# A nanobody against a DUF5329 domain-containing protein

The nanobody covers a patch of helices and loops on a DUF5329 domain-containing protein from Vibrio, where aromatic and aliphatic side chains lie among charged ones.

Target sequence: MKAKWTLLLTLSILPTFALAGVEQDISTLIKRVEQSSCTFIRNGKSYTNQEAAEHMRNKWDYAKDDVDSVDVFIKEVASKSWLSGKPYWVDCQEERITSEEWLTSLMRTTDHIQ

Starting nanobody: AVQLQASGGGFVQPGGSLRLSCAASGFTISNGIMGWFRQAPGKEREFVSAIHVYFDDTYYADSVKGRFTISRDNSKNTVYLQMNSLRAEDTATYYCAARTNPFGSAFRPENYAYWGQGTQVTVSS

Numbering is sequential along each chain, with no antibody scheme. The target's helices present Asn58, Lys59, Tyr62, Ala63, Asp66, Val72, Glu76 and Val77, and a loop presents Trp82, Leu83 and Ser84. All structures and binding effects here are predicted by computation; none is measured. Each round compares a variant with the incumbent, the best design so far.

## CDR2 and CDR3 around target Tyr62 and Leu83

Round 1 tries p.Asp57Thr in CDR2, and the predicted effect is negative. Binder Asp57 rests against target Leu83, whereas the variant cannot be placed reliably. Threonine's branch near the backbone may fit poorly here.

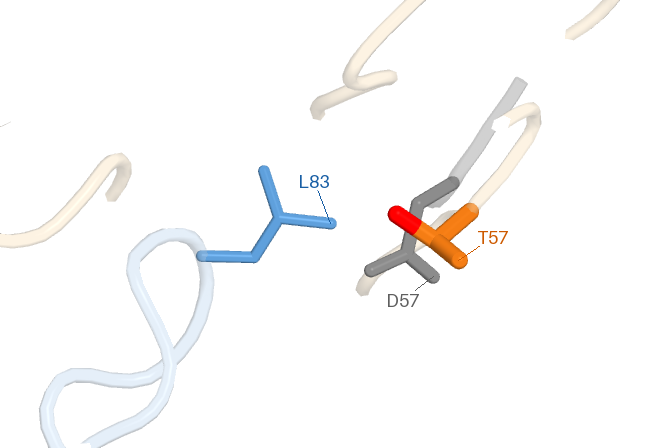
Binder p.Asp57Thr beside target Leu83, with the old side chain gray, the new one orange and the target blue. Only one of the repeated predictions is pictured each time, with dashes for its possible hydrogen bonds; the description keeps to bonds found in a majority of the models.

In round 2, p.Tyr54Val + p.Pro102Ile weakens predicted binding. Tyr54 of CDR2 and Pro102 of CDR3 both lie against target Tyr62, and the proline also meets Trp82. The new contacts are uncertain. Losing either an aromatic face or proline's rigidity could be responsible.

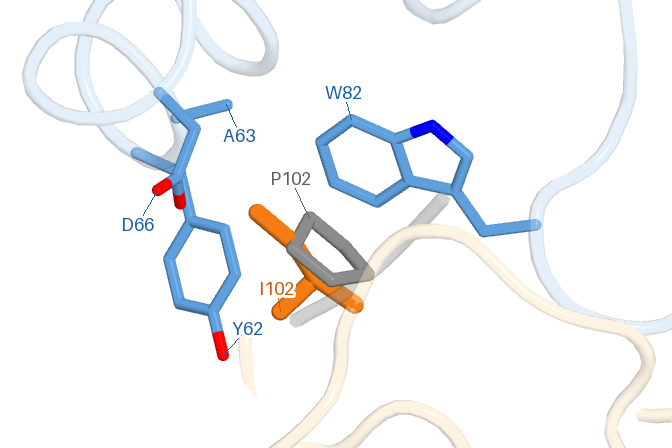
Binder p.Pro102Ile with target Tyr62, Ala63, Asp66 and Trp82.

Round 3 brings p.Ala106Tyr to CDR3, and the modelled interaction gets much weaker. Alanine nestles against target Leu83, and their backbones share a hydrogen bond. No dependable arrangement emerges for tyrosine, whose ring probably prevents so close an approach.

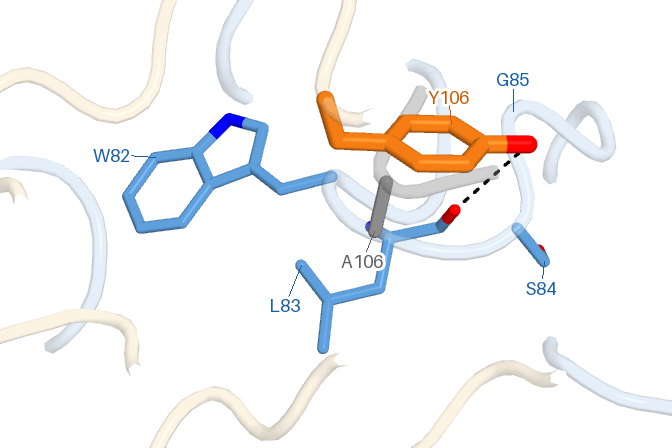
Binder p.Ala106Tyr beside the target loop from Trp82 to Gly85.

With p.His52Lys in CDR2, round 4 gives far weaker predicted binding. Histidine sits among target Tyr62, Trp82 and Leu83. The variant's placement is unresolved, but burying a positive charge among these largely nonpolar groups would plausibly be costly.

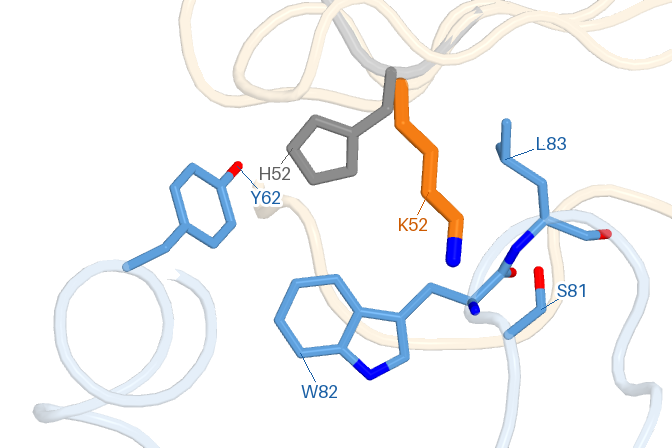
Binder p.His52Lys, overlaid on the earlier design's pose, with target Tyr62, Trp82 and Leu83.

Round 5 tests p.Asp57Met, and the modelled interaction weakens. Aspartate's contact with target Leu83 has no trustworthy counterpart in the variant. A neighboring leucine is apparently not enough to make a long, hydrophobic side chain suitable at this CDR2 position.

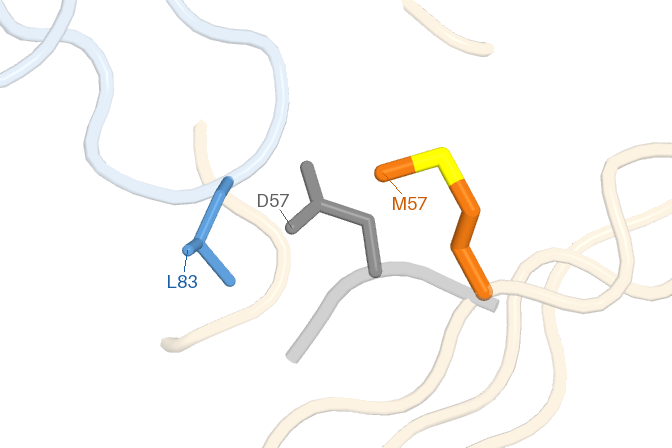
Binder p.Asp57Met next to target Leu83.

Round 6 combines p.Ala50Ser + p.Phe55Trp in CDR2, with a negative predicted effect. Binder Ala50 only grazes target Leu83, while Phe55 lies along target Asn58, Lys59 and Tyr62. The variant's geometry is uncertain, and added polarity at one position cannot be separated from added bulk at the other.

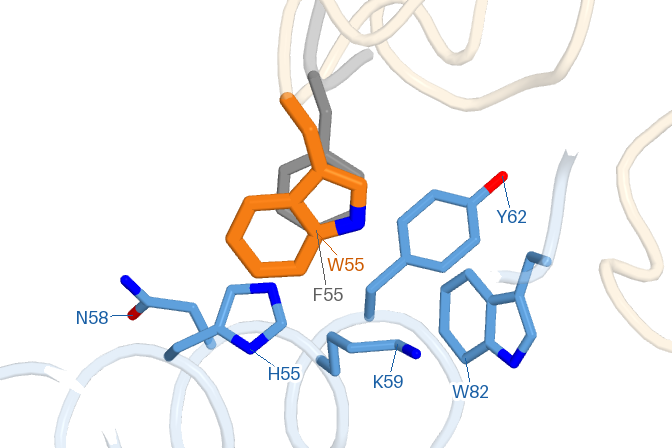
Binder p.Phe55Trp with target His55, Asn58, Lys59, Tyr62 and Trp82.

Round 7 tries p.His52Asn, and predicted binding is stronger, so this variant becomes the incumbent. Where histidine presses against target Tyr62, Trp82 and Leu83, asparagine only brushes them. Lighter contact does not itself explain the gain, though a compact, neutral amide may be easier to accommodate.

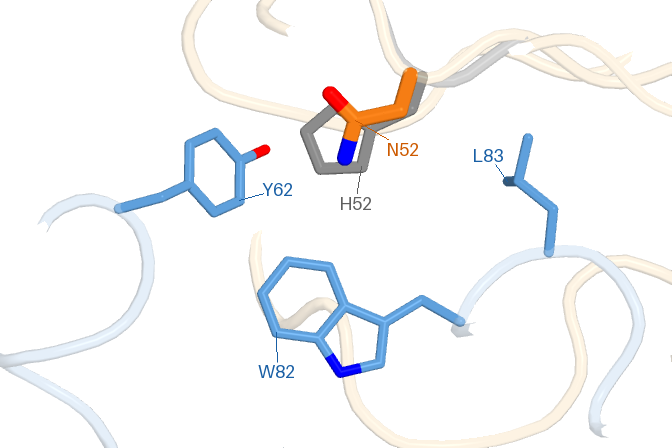
Binder p.His52Asn among target Tyr62, Trp82 and Leu83.

## CDR3 against the helical surface

In round 8, p.Phe103Asn has a strongly negative predicted effect. Binder Phe103 contacts target Ala63, Asp66, Val72, Glu76, Val77 and Trp82. The variant has no reliable bound structure, and a small polar amide probably cannot replace the ring against the valines and tryptophan.

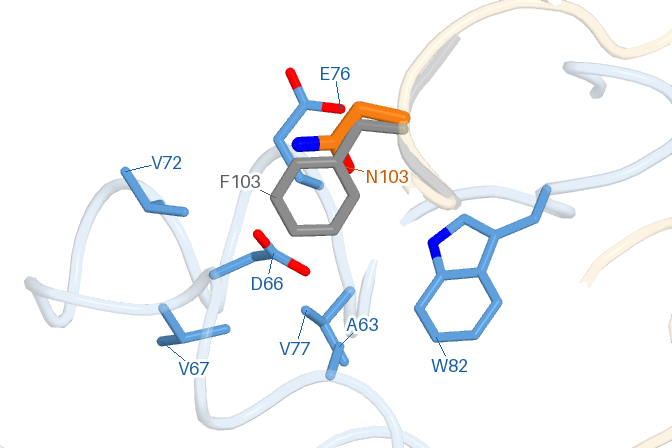
Binder p.Phe103Asn, overlaid on the earlier design's pose, with target residues including Val72, Val77 and Trp82.

Round 9 introduces p.Asn101Arg + p.Phe103Arg, and predicted binding is much weaker. In the incumbent, Asn101 skims target Asp66 while Phe103 occupies the helical patch. Arginines might seem suited to target Asp66 and Glu76, but no credible arrangement supports such pairing. Losing the ring could suffice, although the individual effects are unknown.

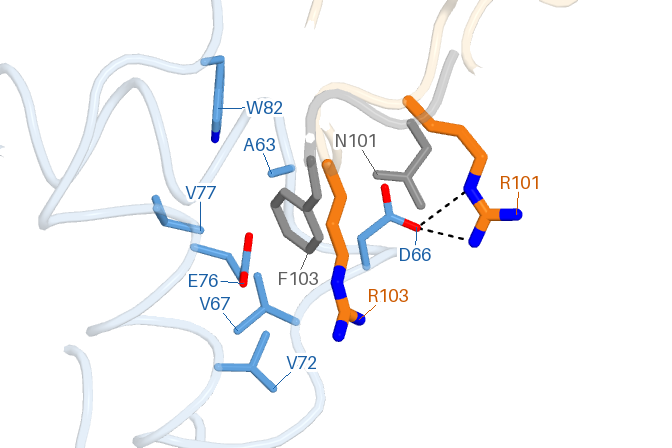
Binder p.Asn101Arg + p.Phe103Arg near target Asp66, Val72, Glu76 and Val77.

## Along target Leu83 and Ser84

Round 10 tests p.Phe107Thr in CDR3. The modelled interaction gets much stronger, and the substitution is carried forward. The incumbent's Phe107 only lightly meets target Leu83 and Ser84, and threonine just grazes Leu83. Elsewhere, hydrogen bonds form to the target backbone, from binder Arg99 to Trp82 and from binder Ser105 to Leu83 and Ser84. Removing a bulky ring may let CDR3 settle against this loop.

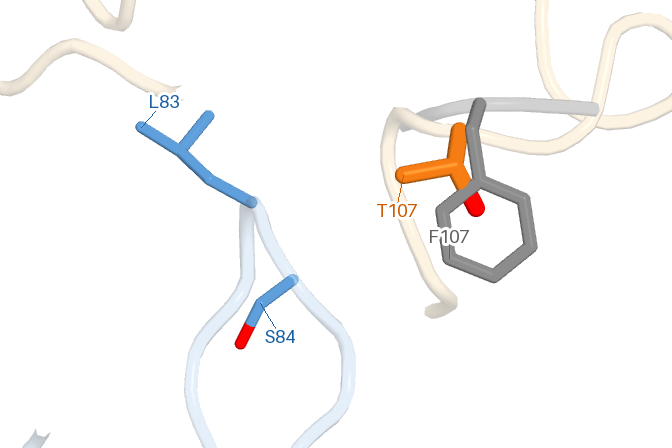
Binder p.Phe107Thr beside target Leu83 and Ser84.

For p.Tyr54Val + p.Tyr59Ser in round 11, the predicted effect is strongly negative. These CDR2 tyrosines cover different areas: Tyr54 meets target Tyr62, and Tyr59 meets target Leu83 and Ser84. The variant cannot be positioned with confidence. Lost aromatic surface is a likely cause, but neither substitution is tested alone.

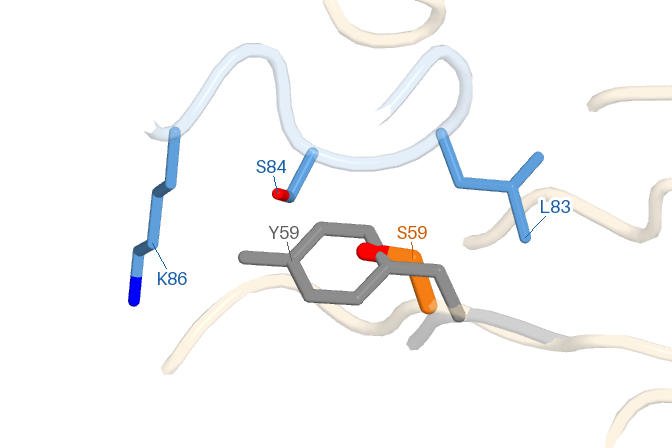
Binder p.Tyr59Ser with target Leu83, Ser84 and Lys86.

## CDR3 near target Asp66

Round 12 makes p.Phe103Tyr, and predicted binding is far weaker. Tyrosine stays against target Asp66 and Glu76 and hydrogen-bonds to the Asp66 backbone, but loses phenylalanine's contacts with Val72 and Val77. Binder Phe55 trades target Tyr62 for His55 and Trp82, and binder Ser105 loses its bond to Ser84. Accommodating the hydroxyl seems to draw the ring off its nonpolar partners and disturb the wider interface.

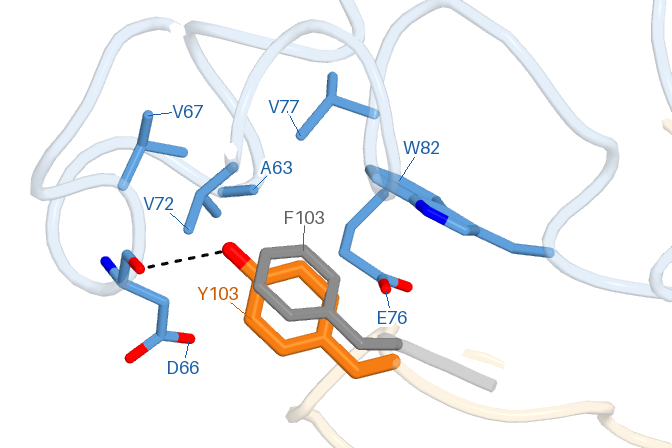
Binder p.Phe103Tyr among target residues including Asp66, Val72, Glu76 and Val77.

In round 13, p.Asn101Ser weakens the modelled interaction. Asparagine just reaches target Asp66, while the shorter serine keeps no consistent contact. So marginal a loss explains little; asparagine may also help shape CDR3.

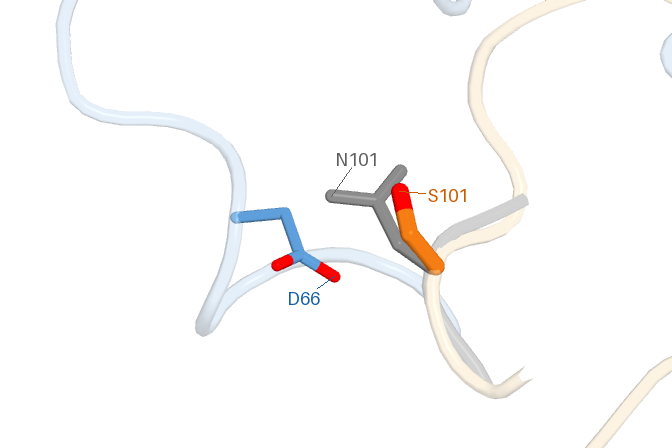
Binder p.Asn101Ser near target Asp66.

## Around target Tyr62, Trp82 and Leu83

Round 14 tries p.Asn52Phe, with a negative predicted effect. Phenylalanine makes fuller contact than asparagine with target Tyr62, Trp82 and Leu83. However, binder Ile33 loses Leu83, and a hydrogen bond to Tyr62 passes from the backbone of binder Gly32 to that of Thr100. The ring may gain its contacts at its neighbors' expense.

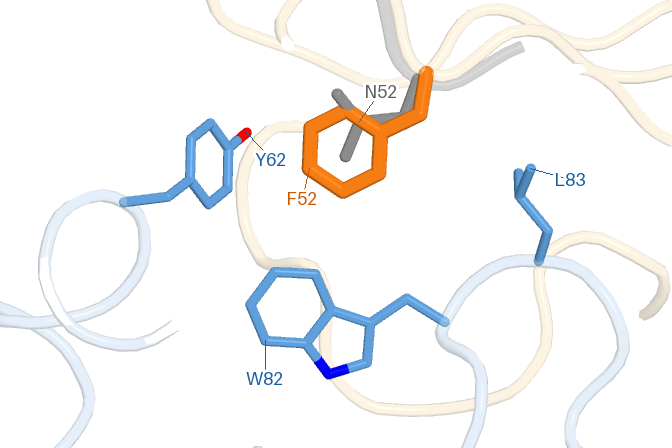
Binder p.Asn52Phe among target Tyr62, Trp82 and Leu83.

Round 15 pairs p.Gly32Arg + p.Arg99Lys, in CDR1 and CDR3 respectively. Predicted binding is stronger, and both enter the incumbent. Glycine's backbone hydrogen bond to target Tyr62 gives way to a glancing contact. Lys99 lacks arginine's bond to the target Trp82 backbone and finds no lasting target partner. Binder Thr107 gains contact with Ser84, while Phe55 loses Lys59. These changes do not readily explain the gain, and neither substitution can be credited alone.

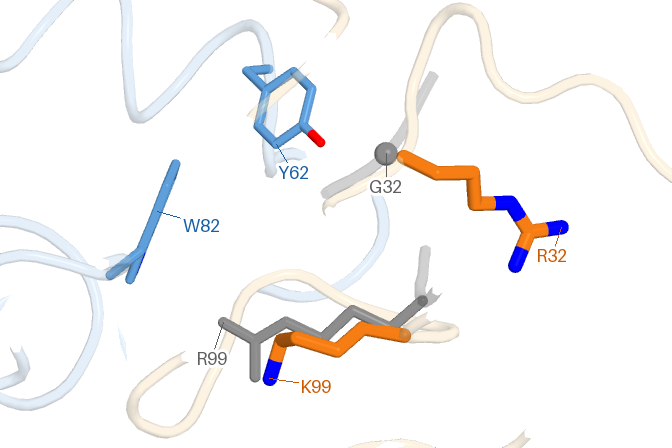
Binder p.Gly32Arg + p.Arg99Lys with target Tyr62 and Trp82.

In round 16, p.Asn52His leaves predicted binding about the same, so Asn52 stays. Histidine rests on target Tyr62, replacing asparagine's light contacts with Tyr62, Trp82 and Leu83. Binder Ile33 gains Trp82, and Pro102 moves from Tyr62 and Trp82 to Asp66. Asparagine's advantage in round 7 therefore seems to depend on the surrounding sequence.

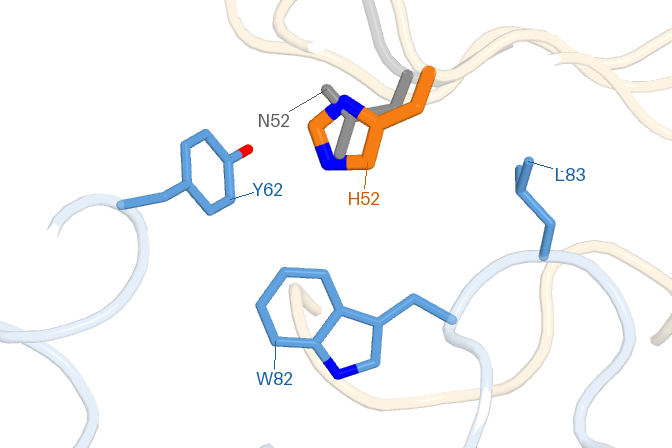
Binder p.Asn52His among target Tyr62, Trp82 and Leu83.

Round 17 places p.Gly104Ser in CDR3, and the modelled interaction gets weaker. Glycine brushes target Glu76 and Trp82, serine only Trp82. Binder Phe55 regains Lys59 and the Phe103 backbone bonds to target Lys80, but binder Pro102 loses Tyr62 and Trp82, and Ser105 loses its bond to Ser84. Glycine may permit a loop shape that serine disfavors.

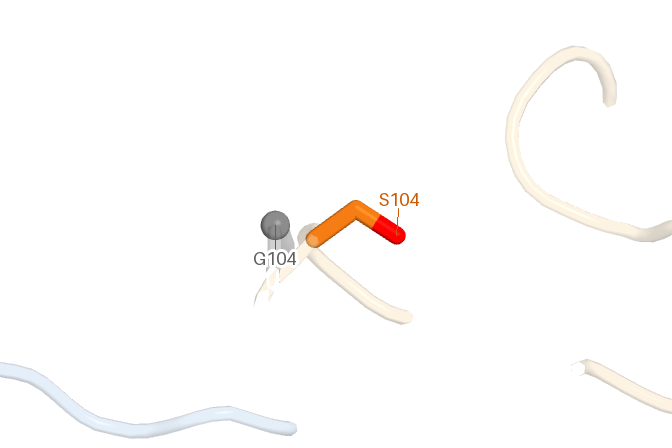
Binder p.Gly104Ser, with no target residue near enough to draw.

Round 18 tests p.Asp57Ser in CDR2. The predicted effect is roughly neutral, and Asp57 stays. Serine touches target Leu83 more lightly than aspartate does. Alongside threonine and methionine, tested in an earlier background, this suggests that a short polar side chain without a beta branch matters more than charge.

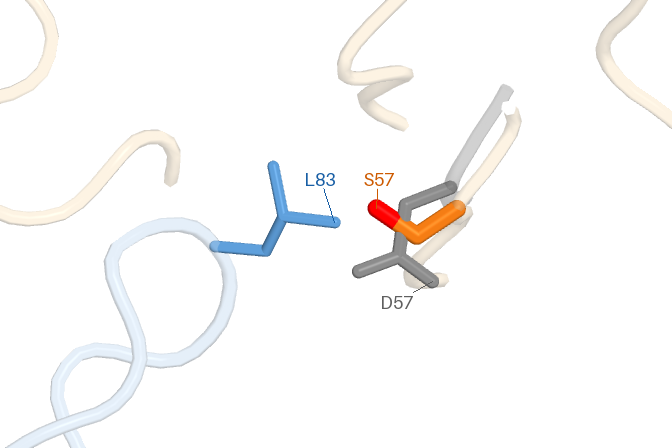
Binder p.Asp57Ser next to target Leu83.

## What this surface wants from a binder

The best design of the series carries p.Gly32Arg + p.His52Asn + p.Arg99Lys + p.Phe107Thr. Its predicted binding is far stronger than the starting design's, and its interface is modelled with confidence.

Final nanobody: AVQLQASGGGFVQPGGSLRLSCAASGFTISNRIMGWFRQAPGKEREFVSAINVYFDDTYYADSVKGRFTISRDNSKNTVYLQMNSLRAEDTATYYCAAKTNPFGSATRPENYAYWGQGTQVTVSS

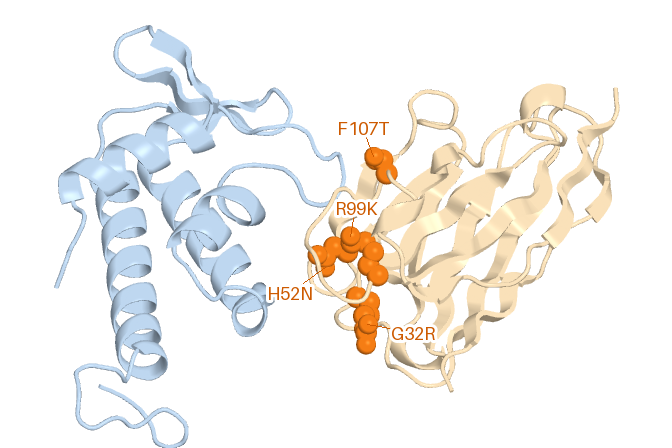
The whole final complex, with the target pale blue, the binder pale orange and side chains that differ from the start as orange spheres.

The predictions favor phenylalanine at binder position 103, against target Val72, Val77 and Trp82; even an added hydroxyl is costly. Around target Tyr62, they favor keeping the binder's Asn31 backbone hydrogen bond and the rings of Tyr54, Phe55 and Pro102. Binder Ile33 and Tyr59 cover target Leu83. Support for these residues around Tyr62 and Leu83 comes only from contacts or paired substitutions.

Along the target loop, the predictions favor small CDR3 residues: glycine at 104, serine at 105 and alanine at 106, the latter two hydrogen-bonding to the target backbone, and threonine rather than phenylalanine at 107. Binder position 52 suits asparagine or, in the final background, histidine. Position 57 accepts aspartate or serine, and 101 prefers asparagine to serine. Arg32 and Lys99 are supported only as a pair.

The models disfavor bulk at binder positions 106 and 107, lysine or phenylalanine at 52, threonine or methionine at 57, and polar or charged replacements at 103. Above all, they favor keeping the Phe103 ring on its nonpolar patch while CDR3 lies close against the target loop's backbone.